# Design review: a nanobody against the DUF6922 domain-containing protein

The target is a bacterial DUF6922 domain-containing protein; the sequence shown may be only one domain of it.

Target sequence: MQLSNTAFWDVDMAKMDEDQHADFIIARVFQYGLMSDIKAVIKHYDAQTINQALKNYRGLNRQTVNFAKVLGYL

The starting binder is a nanobody of 118 residues, numbered sequentially along the chain rather than by an antibody scheme.

Starting design: QVQLVESGGGLVQPGGSLRLSCVASGFTLGDYVDNWFRQAPGKEREFVAGVFVGFDFDYYADSVKGRFTVSRDDAKNTVYLQMNSLKPEDTGVYYCKRSQFFTPYELWGQGTQVTVSS

Folding the sequences together gives this model.
Amino acid sequence: MQLSNTAFWDVDMAKMDEDQHADFIIARVFQYGLMSDIKAVIKHYDAQTINQALKNYRGLNRQTVNFAKVLGYL
Amino acid sequence: QVQLVESGGGLVQPGGSLRLSCVASGFTLGDYVDNWFRQAPGKEREFVAGVFVGFDFDYYADSVKGRFTVSRDDAKNTVYLQMNSLKPEDTGVYYCKRSQFFTPYELWGQGTQVTVSS
């Protein structure tokens, strides 16, 4: 999975693990990522994983919640 | 007033195929997302597939990837769900939904029953 650094301004992306940090990656990309990042996350993770990450993440802004609901993940 | 109407459900044996249709009674201006959801008795409704109209992007729940395909016929204002290699766990009522970002626009169909049983 290849992501831009757009949603990850404050972390070393080389140290991110797609499995261990899935909730963080999904929430950051949905909230701050490019559309290409969002498509990559959707293709990489299953819908249940995305749903759980977004339900559990505190601090999603209203626009991100709306976006996720329209796509069917919330 | 726009309505969504699903059809094409039925009883099928495991390994069989069905094609669901969702017909919209009117046009939706602008970009939108069409989704398929399903609900088995006693379970929460779950996402199955979606198409992001205007961005040419379709996406699927992992449980249906490679077996289900969403498609559209814009002239008929219809979205389809082609379901192949059906399994008993695919049994449920299938709903289509249409919605737009950052508006209250959200439509649901009444559902069509799919039963996969030997």
């Amino acid at each position: 999975m290849q992501l831009s650094n757009t949603a990850f301004w404050d972390v070393d992306m080389a140290k991110m693990d797609e499995d261990q940090h899935a909730d963080f990656i999904i929430a950051r990309v949905f909230q701050y990522g490019l559309m290409s990042d969002i498509k990559a996350v959707i293709k990489h993770y299953d819908a249940q994983t995305i749903n759980q990450a977004l339900k559990n993440y505190r601090g999603l802004n209203r626009q991100t919640v709306n976006f996720a609901k329209v796509l069917g993940y919330l | 007033q726009v309505q969504l109407v699903e059809s094409g459900g039925g009883l099928v044996q495991p390994g069989g195929s069905l094609r669901l249709s969702c017909v919209a009674s009117g046009f939706t201006l602008g970009d939108y997302v069409d989704n398929w959801f399903r609900q088995a008795p006693g379970k929460e409704r779950e996402f199955v597939a979606g198409v992001f109209v205007g961005f040419d992007f379709d996406y699927y729940a992992d449980s249906v990837k490679g077996r289900f395909t969403v498609s559209r016929d814009d002239a008929k204002n219809t979205v389809y769900l082609q379901m192949n290699s059906l399994k008993p766990e695919d049994t449920g009522v299938y709903y289509c939904k249409r919605s737009q970002f950052f508006t209250p626009y959200e439509l649901w169909g009444q559902g069509t029953q799919v039963t996969v049983s030997s």

The structures here are computed models, and every outcome is a computed prediction of binding, not an experimental measurement.

## The site

The target offers a mostly nonpolar surface. Met35, Ile42, Ala47, Phe67, Val70 and Leu71 lie on its helices, with Gly72 and Tyr73 in a loop beside them. Charge surrounds this patch: Lys39, Lys43 and Lys69 on helices, Asp46 in a loop.

In the starting model, all three binder loops take part. In CDR1, Val33 rests against the target's Val70 and Leu71. In CDR2, Phe52 covers Met35, Phe67 and Leu71, Phe57 lies along Lys39, Ile42 and Lys43, and the backbone of Asp58 hydrogen-bonds to Lys43. Tyr59 touches Ile42, Leu71 and Tyr73, and its side chain hydrogen-bonds to the backbone of Leu71. In CDR3, Lys97 reaches the backbone of Lys69, while Ser99, Phe101 and Phe102 meet the last target helix. From the framework, Phe37 and Phe47 contact Gly72 and Ala47, and Asp62 sits near the target's Asp46, a pairing of like charges.

## Round 1: p.Asn35Tyr + p.Tyr59Arg + p.Ser99Ile

Asn35, in CDR1, only grazes the target's Val70, Leu71 and Gly72. Tyr59 makes the CDR2 contacts described above, and Ser99, in CDR3, sits against Val70. The triple mutant is far inferior by the score, and the incumbent stays. The model offers no dependable placement for the new side chains, so their contacts cannot be read. One plausible reason is that Arg59 brings a positive charge to nonpolar Ile42 and Leu71, but the round does not separate the three mutations.

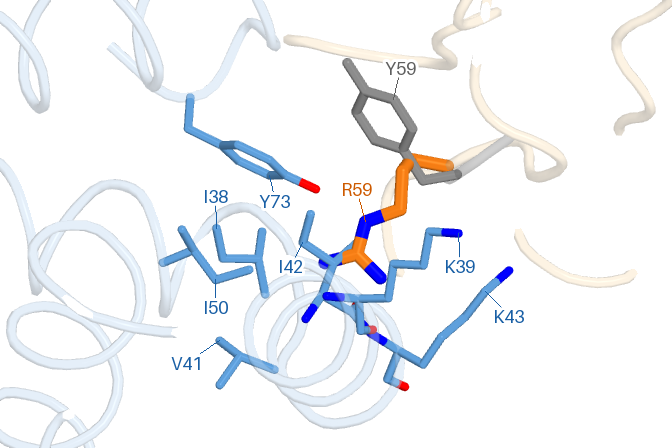
p.Tyr59Arg, with the old side chain in gray, the new one in orange and target residues including Ile42, Lys43 and Tyr73 in blue; the variant is laid onto the earlier design's pose. Throughout, dashed lines are the polar contacts of just the one model drawn; only those that persist from model to model count as bonds in the text.

## Round 2: p.Val33Phe + p.Asn35Ile + p.Phe102Leu

The first two mutations are in CDR1, where Val33 contacts the target's Val70 and Leu71 and Asn35 brushes the same stretch. In CDR3, Phe102 touches Gln63 and Asn66, and its backbone hydrogen-bonds to Asn66. Predicted affinity decreases sharply, leaving the incumbent in place. No new contact is modelled reliably. Phe33 is much bulkier than valine and may not fit, though any of the three could be responsible.

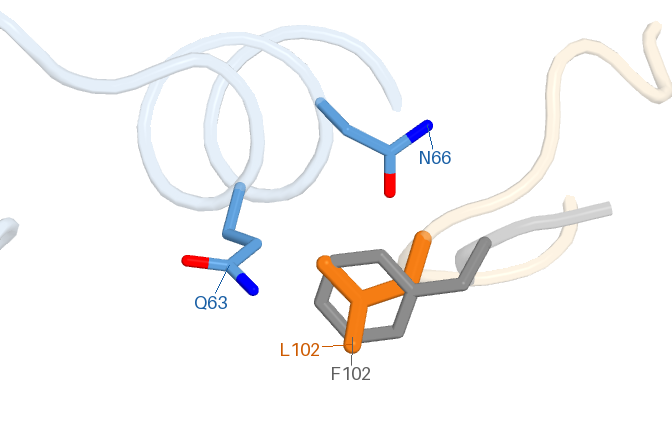
p.Phe102Leu near the target's Gln63 and Asn66, laid onto the earlier design's pose.

## Round 3: p.Phe55Met + p.Tyr59Asn + p.Phe101Tyr

Phe55, in CDR2, makes only slight contact with the target's Lys39. Tyr59 holds Ile42, Leu71 and Tyr73, and Phe101, in CDR3, covers Phe67, Val70 and Leu71. Together the mutations are expected to hurt badly, and the incumbent is retained. The new interface is not resolved with any confidence. Asn59 is smaller than tyrosine and has no aromatic ring, which probably costs nonpolar contact.

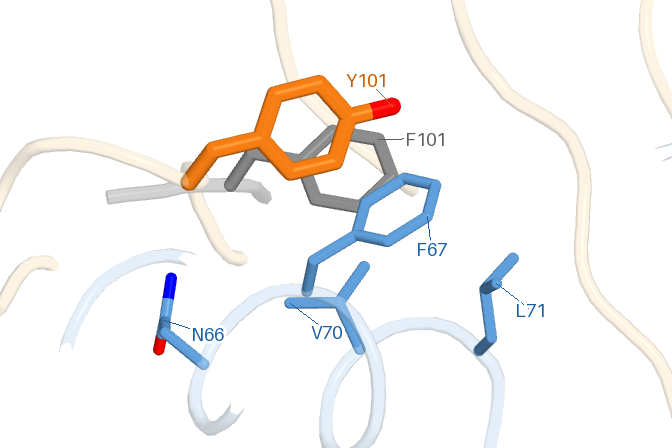
p.Phe101Tyr beside the target's Asn66, Phe67, Val70 and Leu71.

## Round 4: p.Asn35Arg + p.Phe52Lys + p.Tyr59Phe

Asn35 has only its light CDR1 contact to lose. Phe52 has more at stake, covering the target's Met35, Phe67 and Leu71, and Tyr59 contributes both its ring and its hydrogen bond to Leu71's backbone. By the score this combination is far inferior, so the incumbent is unchanged. Again the model commits to no new contacts. Lys52 would set a charge against three nonpolar residues, a likely penalty, but one that cannot be told apart from the other two changes.

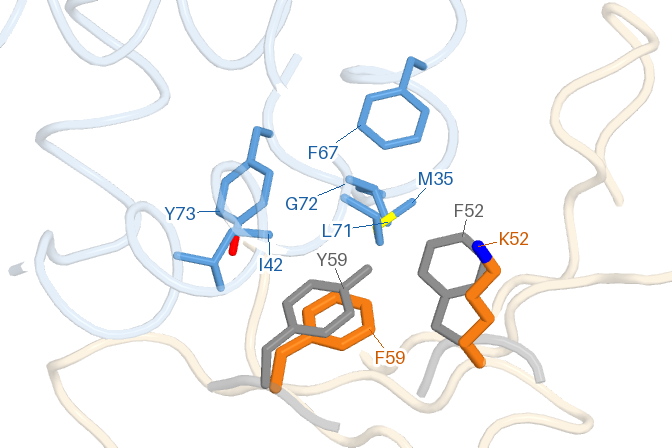
p.Phe52Lys and p.Tyr59Phe around the target's Met35, Ile42, Phe67 and Leu71, laid onto the earlier design's pose.

## Round 5: p.Val33Arg + p.Tyr59Arg + p.Lys97Gln

Val33 and Tyr59 both lean on the target's Leu71, and Lys97, in CDR3, hydrogen-bonds through its side chain to the backbone of Lys69. A large decrease in predicted affinity follows; the incumbent holds. Where the replacements settle is uncertain. Two new arginines beside nonpolar residues may explain much of the loss, while the effect of Gln97 stays hidden.

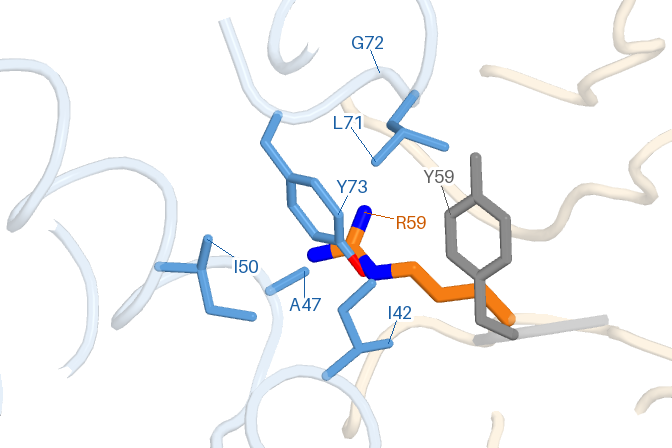
p.Tyr59Arg near the target's Ile42, Ala47, Leu71 and Tyr73, laid onto the earlier design's pose.

## Round 6: p.Tyr59Trp + p.Phe101Leu + p.Phe102His

Tyr59 contacts the target's Ile42, Leu71 and Tyr73. Phe101 covers Phe67, Val70 and Leu71, and its neighbor Phe102 reaches Gln63 and Asn66. The set is plainly inferior by the score, and the incumbent remains. There is no trustworthy picture of the new contacts. Trp59 keeps an aromatic surface but is larger than tyrosine and lacks its hydroxyl, which may matter here; the round cannot assign the loss to it.

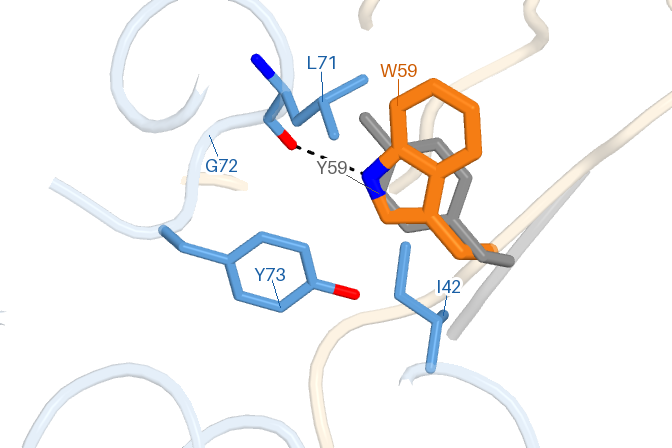
p.Tyr59Trp facing the target's Ile42, Leu71, Gly72 and Tyr73.

## Round 7: p.Phe101Tyr

This mutation stands alone, in CDR3, where Phe101 lies against the target's Phe67, Val70 and Leu71. It is expected to hurt, clearly though not drastically, and the incumbent stays. The new contacts are not defined. Tyrosine keeps the ring and adds a hydroxyl, so the likely cost is a polar group placed among nonpolar neighbors.

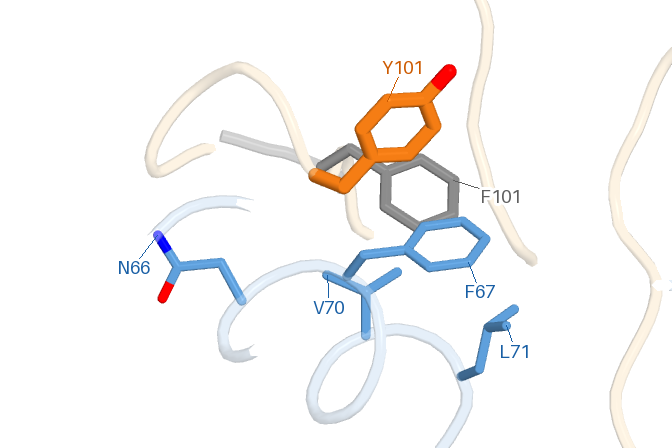
p.Phe101Tyr against the target's Asn66, Phe67, Val70 and Leu71.

## Round 8: p.Phe52Ser + p.Ser99Ala + p.Phe101Val

Phe52 and Phe101 both cover the target's Phe67 and Leu71, from CDR2 and CDR3 respectively, while Ser99 sits on Val70. Predicted affinity decreases greatly, and the incumbent is kept. The model cannot place the altered side chains securely. Two phenylalanines shrink at once, so lost nonpolar surface is a reasonable suspect in this background, with no mutation isolated.

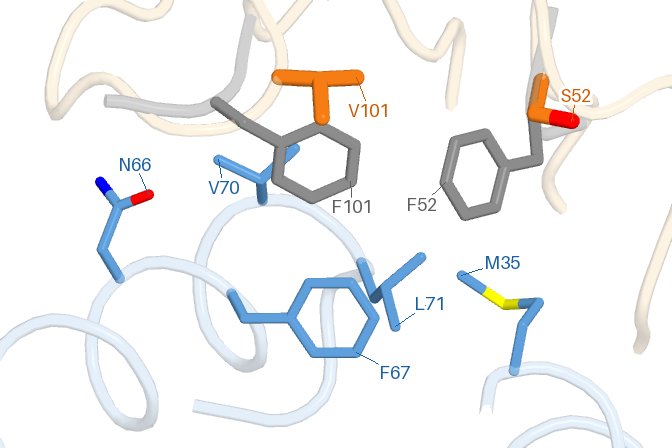
p.Phe52Ser and p.Phe101Val near the target's Met35, Phe67, Val70 and Leu71, laid onto the earlier design's pose.

## Round 9: p.Ser99Lys

Only Ser99 changes, a small CDR3 residue in contact with the target's Val70. The mutant is far inferior by the score, and the incumbent survives. Its new contacts are unresolved. With nothing else altered, the loss belongs to Lys99: a long, charged side chain probably suits neither the space nor the nonpolar valine.

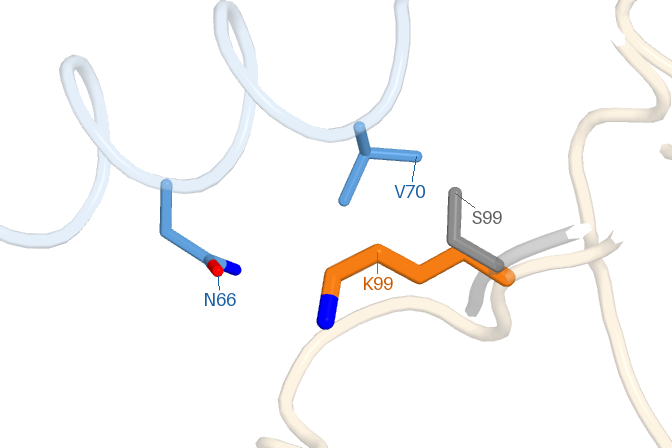
p.Ser99Lys beside the target's Asn66 and Val70.

## Round 10: p.Phe57Leu

Phe57, in CDR2, lies along the target's Lys39, Ile42 and Lys43. Replacing it with leucine is expected to help, and the mutant becomes the incumbent. Leu57 still touches Lys39 and Ile42 but releases Lys43. Elsewhere, the side chain of Asp62 now hydrogen-bonds to the backbones of Ala47 and Gln48. There are costs too: Phe52 leaves Leu71, Lys97 loses its bond to Lys69, and Ser99 loosens from Val70. A smaller nonpolar side chain seems sufficient here, perhaps letting the interface resettle.

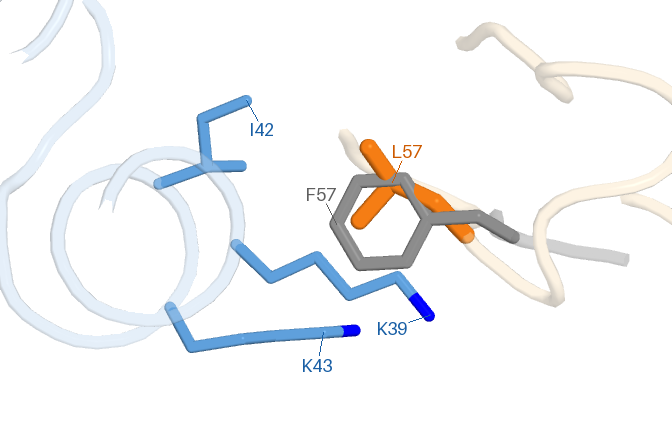
p.Phe57Leu next to the target's Lys39, Ile42 and Lys43.

## Round 11: p.Leu29Ser + p.Ser99Ala + p.Phe101Val

Leu29, in CDR1, has no steady contact with the target. Ser99 now only skims Val70, and Phe101 still covers Phe67, Val70 and Leu71. Predicted affinity increases, and this triple mutant takes over as the incumbent. Ala99 sits more firmly on Val70. Val101 keeps Phe67 and Val70, drops Leu71, and hydrogen-bonds to Asn66 through its backbone. Phe102 loses its contacts with Gln63 and Asn66, while Phe52 regains Leu71. Small nonpolar residues appear to suit Val70, although the credit cannot be divided.

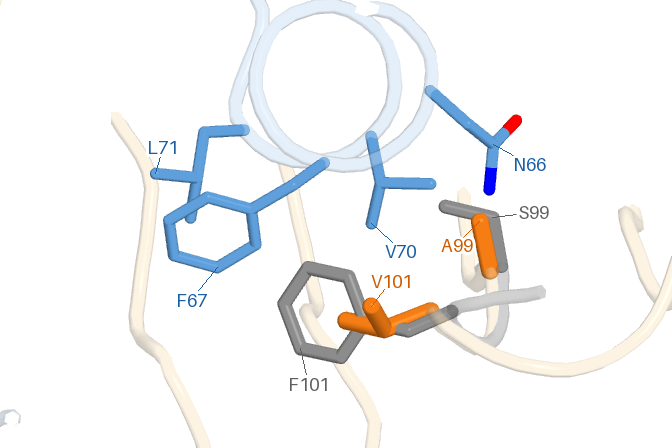
p.Ser99Ala and p.Phe101Val at the target's Asn66, Phe67, Val70 and Leu71.

## Round 12: p.Phe52Ser + p.Gly54Tyr + p.Pro104Gly

Phe52 touches the target's Met35, Phe67 and Leu71. Gly54, also in CDR2, and Pro104, in CDR3, have no steady contact. The combination is superior by the score and becomes the incumbent. Ser52 and Tyr54 make no lasting contact themselves, and Gly104 just grazes Val70. Phe55 now covers Met35, Phe67 and Leu71, the patch Phe52 held at the start. Asn35's side chain hydrogen-bonds to the backbone of Leu71 instead of Val70, and Phe37 and Phe47 touch Gly72 and Ala47. Against that, Asp58 loses a salt bridge with Lys43, and Asp62 its bond to Ala47. Phe55 probably makes up for the missing Phe52 ring; what Tyr54 and Gly104 add is unclear.

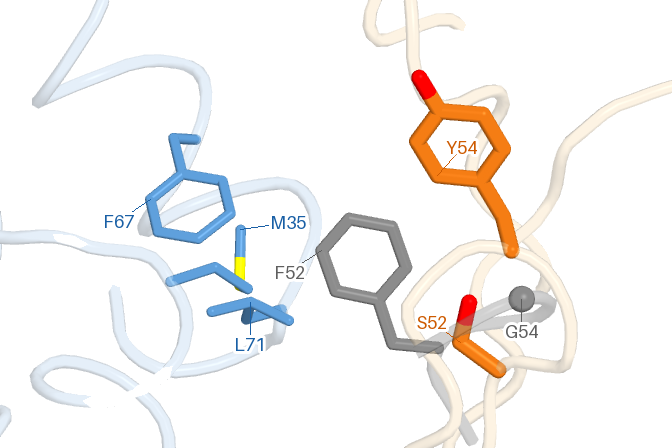
p.Phe52Ser and p.Gly54Tyr around the target's Met35, Phe67 and Leu71.

## Round 13: p.Val33Phe + p.Tyr59Ile + p.Gly104Met

Val33 still rests on the target's Val70 and Leu71, Tyr59 keeps its ring contacts and hydrogen bond, and Gly104 skims Val70. The trio is expected to hurt severely, so the incumbent stands. No reliable new contacts emerge. Ile59 is nonpolar but cannot make tyrosine's side-chain hydrogen bond, one likely loss among three changes.

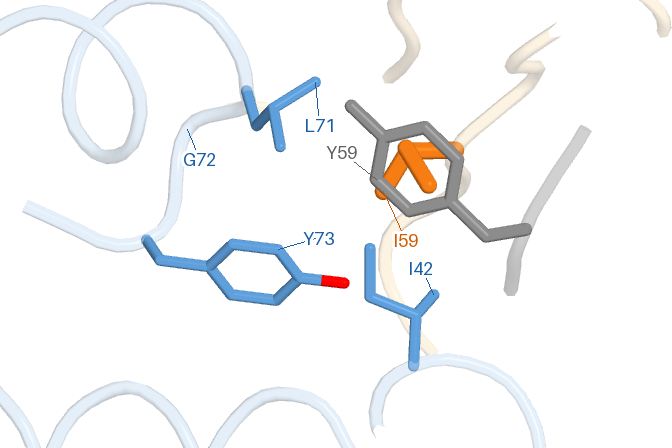
p.Tyr59Ile near the target's Ile42, Leu71, Gly72 and Tyr73.

## Round 14: p.Val33Tyr + p.Tyr59Val + p.Val101Glu

Val33 and Tyr59 have the same contacts as in the previous round, and Val101, in CDR3, has only a light touch on the target's Val70. Predicted affinity decreases by a large margin, and the incumbent is untouched. The mutant interface is left undefined. Glu101 would bring a negative charge close to a nonpolar valine, which is probably unfavorable, but the other two mutations may weigh as much.

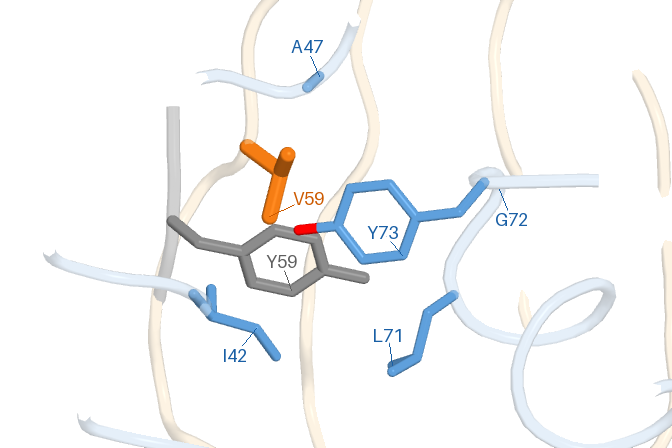
p.Tyr59Val near the target's Ile42, Ala47, Leu71 and Tyr73.

## Round 15: p.Phe55Leu + p.Asp56Asn + p.Tyr59Phe

All three are in CDR2. Phe55 covers the target's Met35, Phe67 and Leu71, and the backbones of Phe55 and Asp56 both hydrogen-bond to Lys39. Tyr59 binds Leu71's backbone through its side chain. This version is far inferior by the score; the incumbent remains. Nothing certain can be said of the new contacts. Phe59 has no hydroxyl with which to keep the Leu71 bond, a likely but unisolated part of the loss.

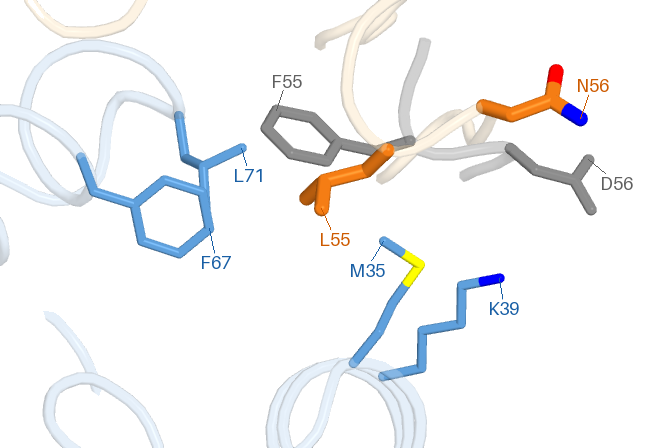
p.Phe55Leu and p.Asp56Asn beside the target's Met35, Lys39, Phe67 and Leu71.

## Round 16: p.Phe55Tyr + p.Leu57Gln + p.Tyr59Trp

CDR2 changes again: Phe55 sits over the target's Met35, Phe67 and Leu71, Leu57 touches Lys39, and Tyr59 spans Ile42, Leu71 and Tyr73. The mutations are expected to hurt greatly, and the incumbent is kept. Their own contacts cannot be modelled confidently. Tyr55 and Gln57 both add polarity where nonpolar side chains had served, a possible cause that the round cannot separate from Trp59.

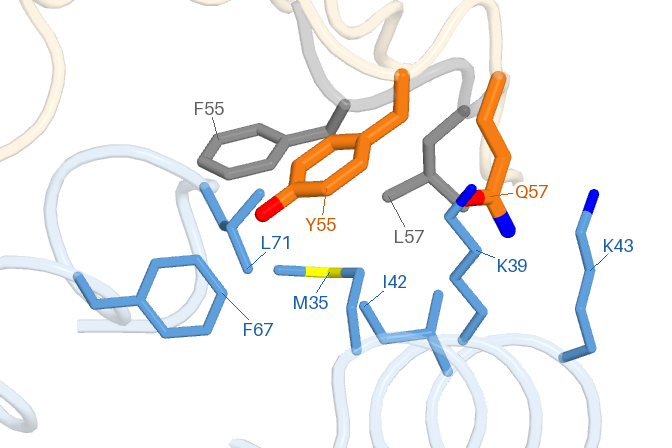
p.Phe55Tyr and p.Leu57Gln around the target's Met35, Lys39, Phe67 and Leu71, laid onto the earlier design's pose.

## The final design

The best design is the one from Round 12, carrying p.Leu29Ser + p.Phe52Ser + p.Gly54Tyr + p.Phe57Leu + p.Ser99Ala + p.Phe101Val + p.Pro104Gly. By the score it is far superior to the start, and its interface is modelled with confidence. Whether it binds in reality is unknown.

Final design: QVQLVESGGGLVQPGGSLRLSCVASGFTSGDYVDNWFRQAPGKEREFVAGVSVYFDLDYYADSVKGRFTVSRDDAKNTVYLQMNSLKPEDTGVYYCKRAQVFTGYELWGQGTQVTVSS

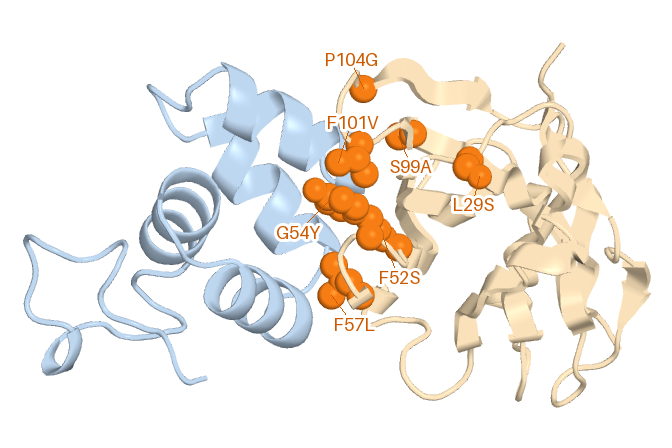
The whole final complex, with the target in pale blue, the binder in pale orange and the side chains that differ from the start as orange spheres.

## What this target wants from a binder

The predictions favor a nonpolar core with a few well-placed hydrogen bonds. Tyr59 looks central: it joins Ile42, Leu71 and Tyr73 and bonds to Leu71's backbone. Arg, Asn, Phe, Trp, Ile and Val there all appear in losing designs, but always with other mutations, so keeping Tyr is a strong hint rather than a proven rule. Val33 deserves similar caution, since Phe, Arg and Tyr fared no better in mixed rounds.

Against Val70, position 99 favors a small side chain. Lys99 fails alone, while Ala99 appears in both a losing and a winning set. At position 101, Tyr is worse than Phe when tested alone, and Val succeeds only in the later background.

The patch of Met35, Phe67 and Leu71 seems to want an aromatic, nonpolar side chain, supplied first by Phe52 and finally by Phe55. Ser52 loses in one background and wins in another, so a mutation here is best judged together with its neighbors. Leu57 is the clearest single gain, resting on Lys39 without needing a full aromatic ring.

What to avoid, on these predictions, is charge facing Val70 or Leu71, and extra bulk or polarity where a small nonpolar residue already fits. Asp62 remains an open question: it lies close to the target's like-charged Asp46, and no round tests a replacement.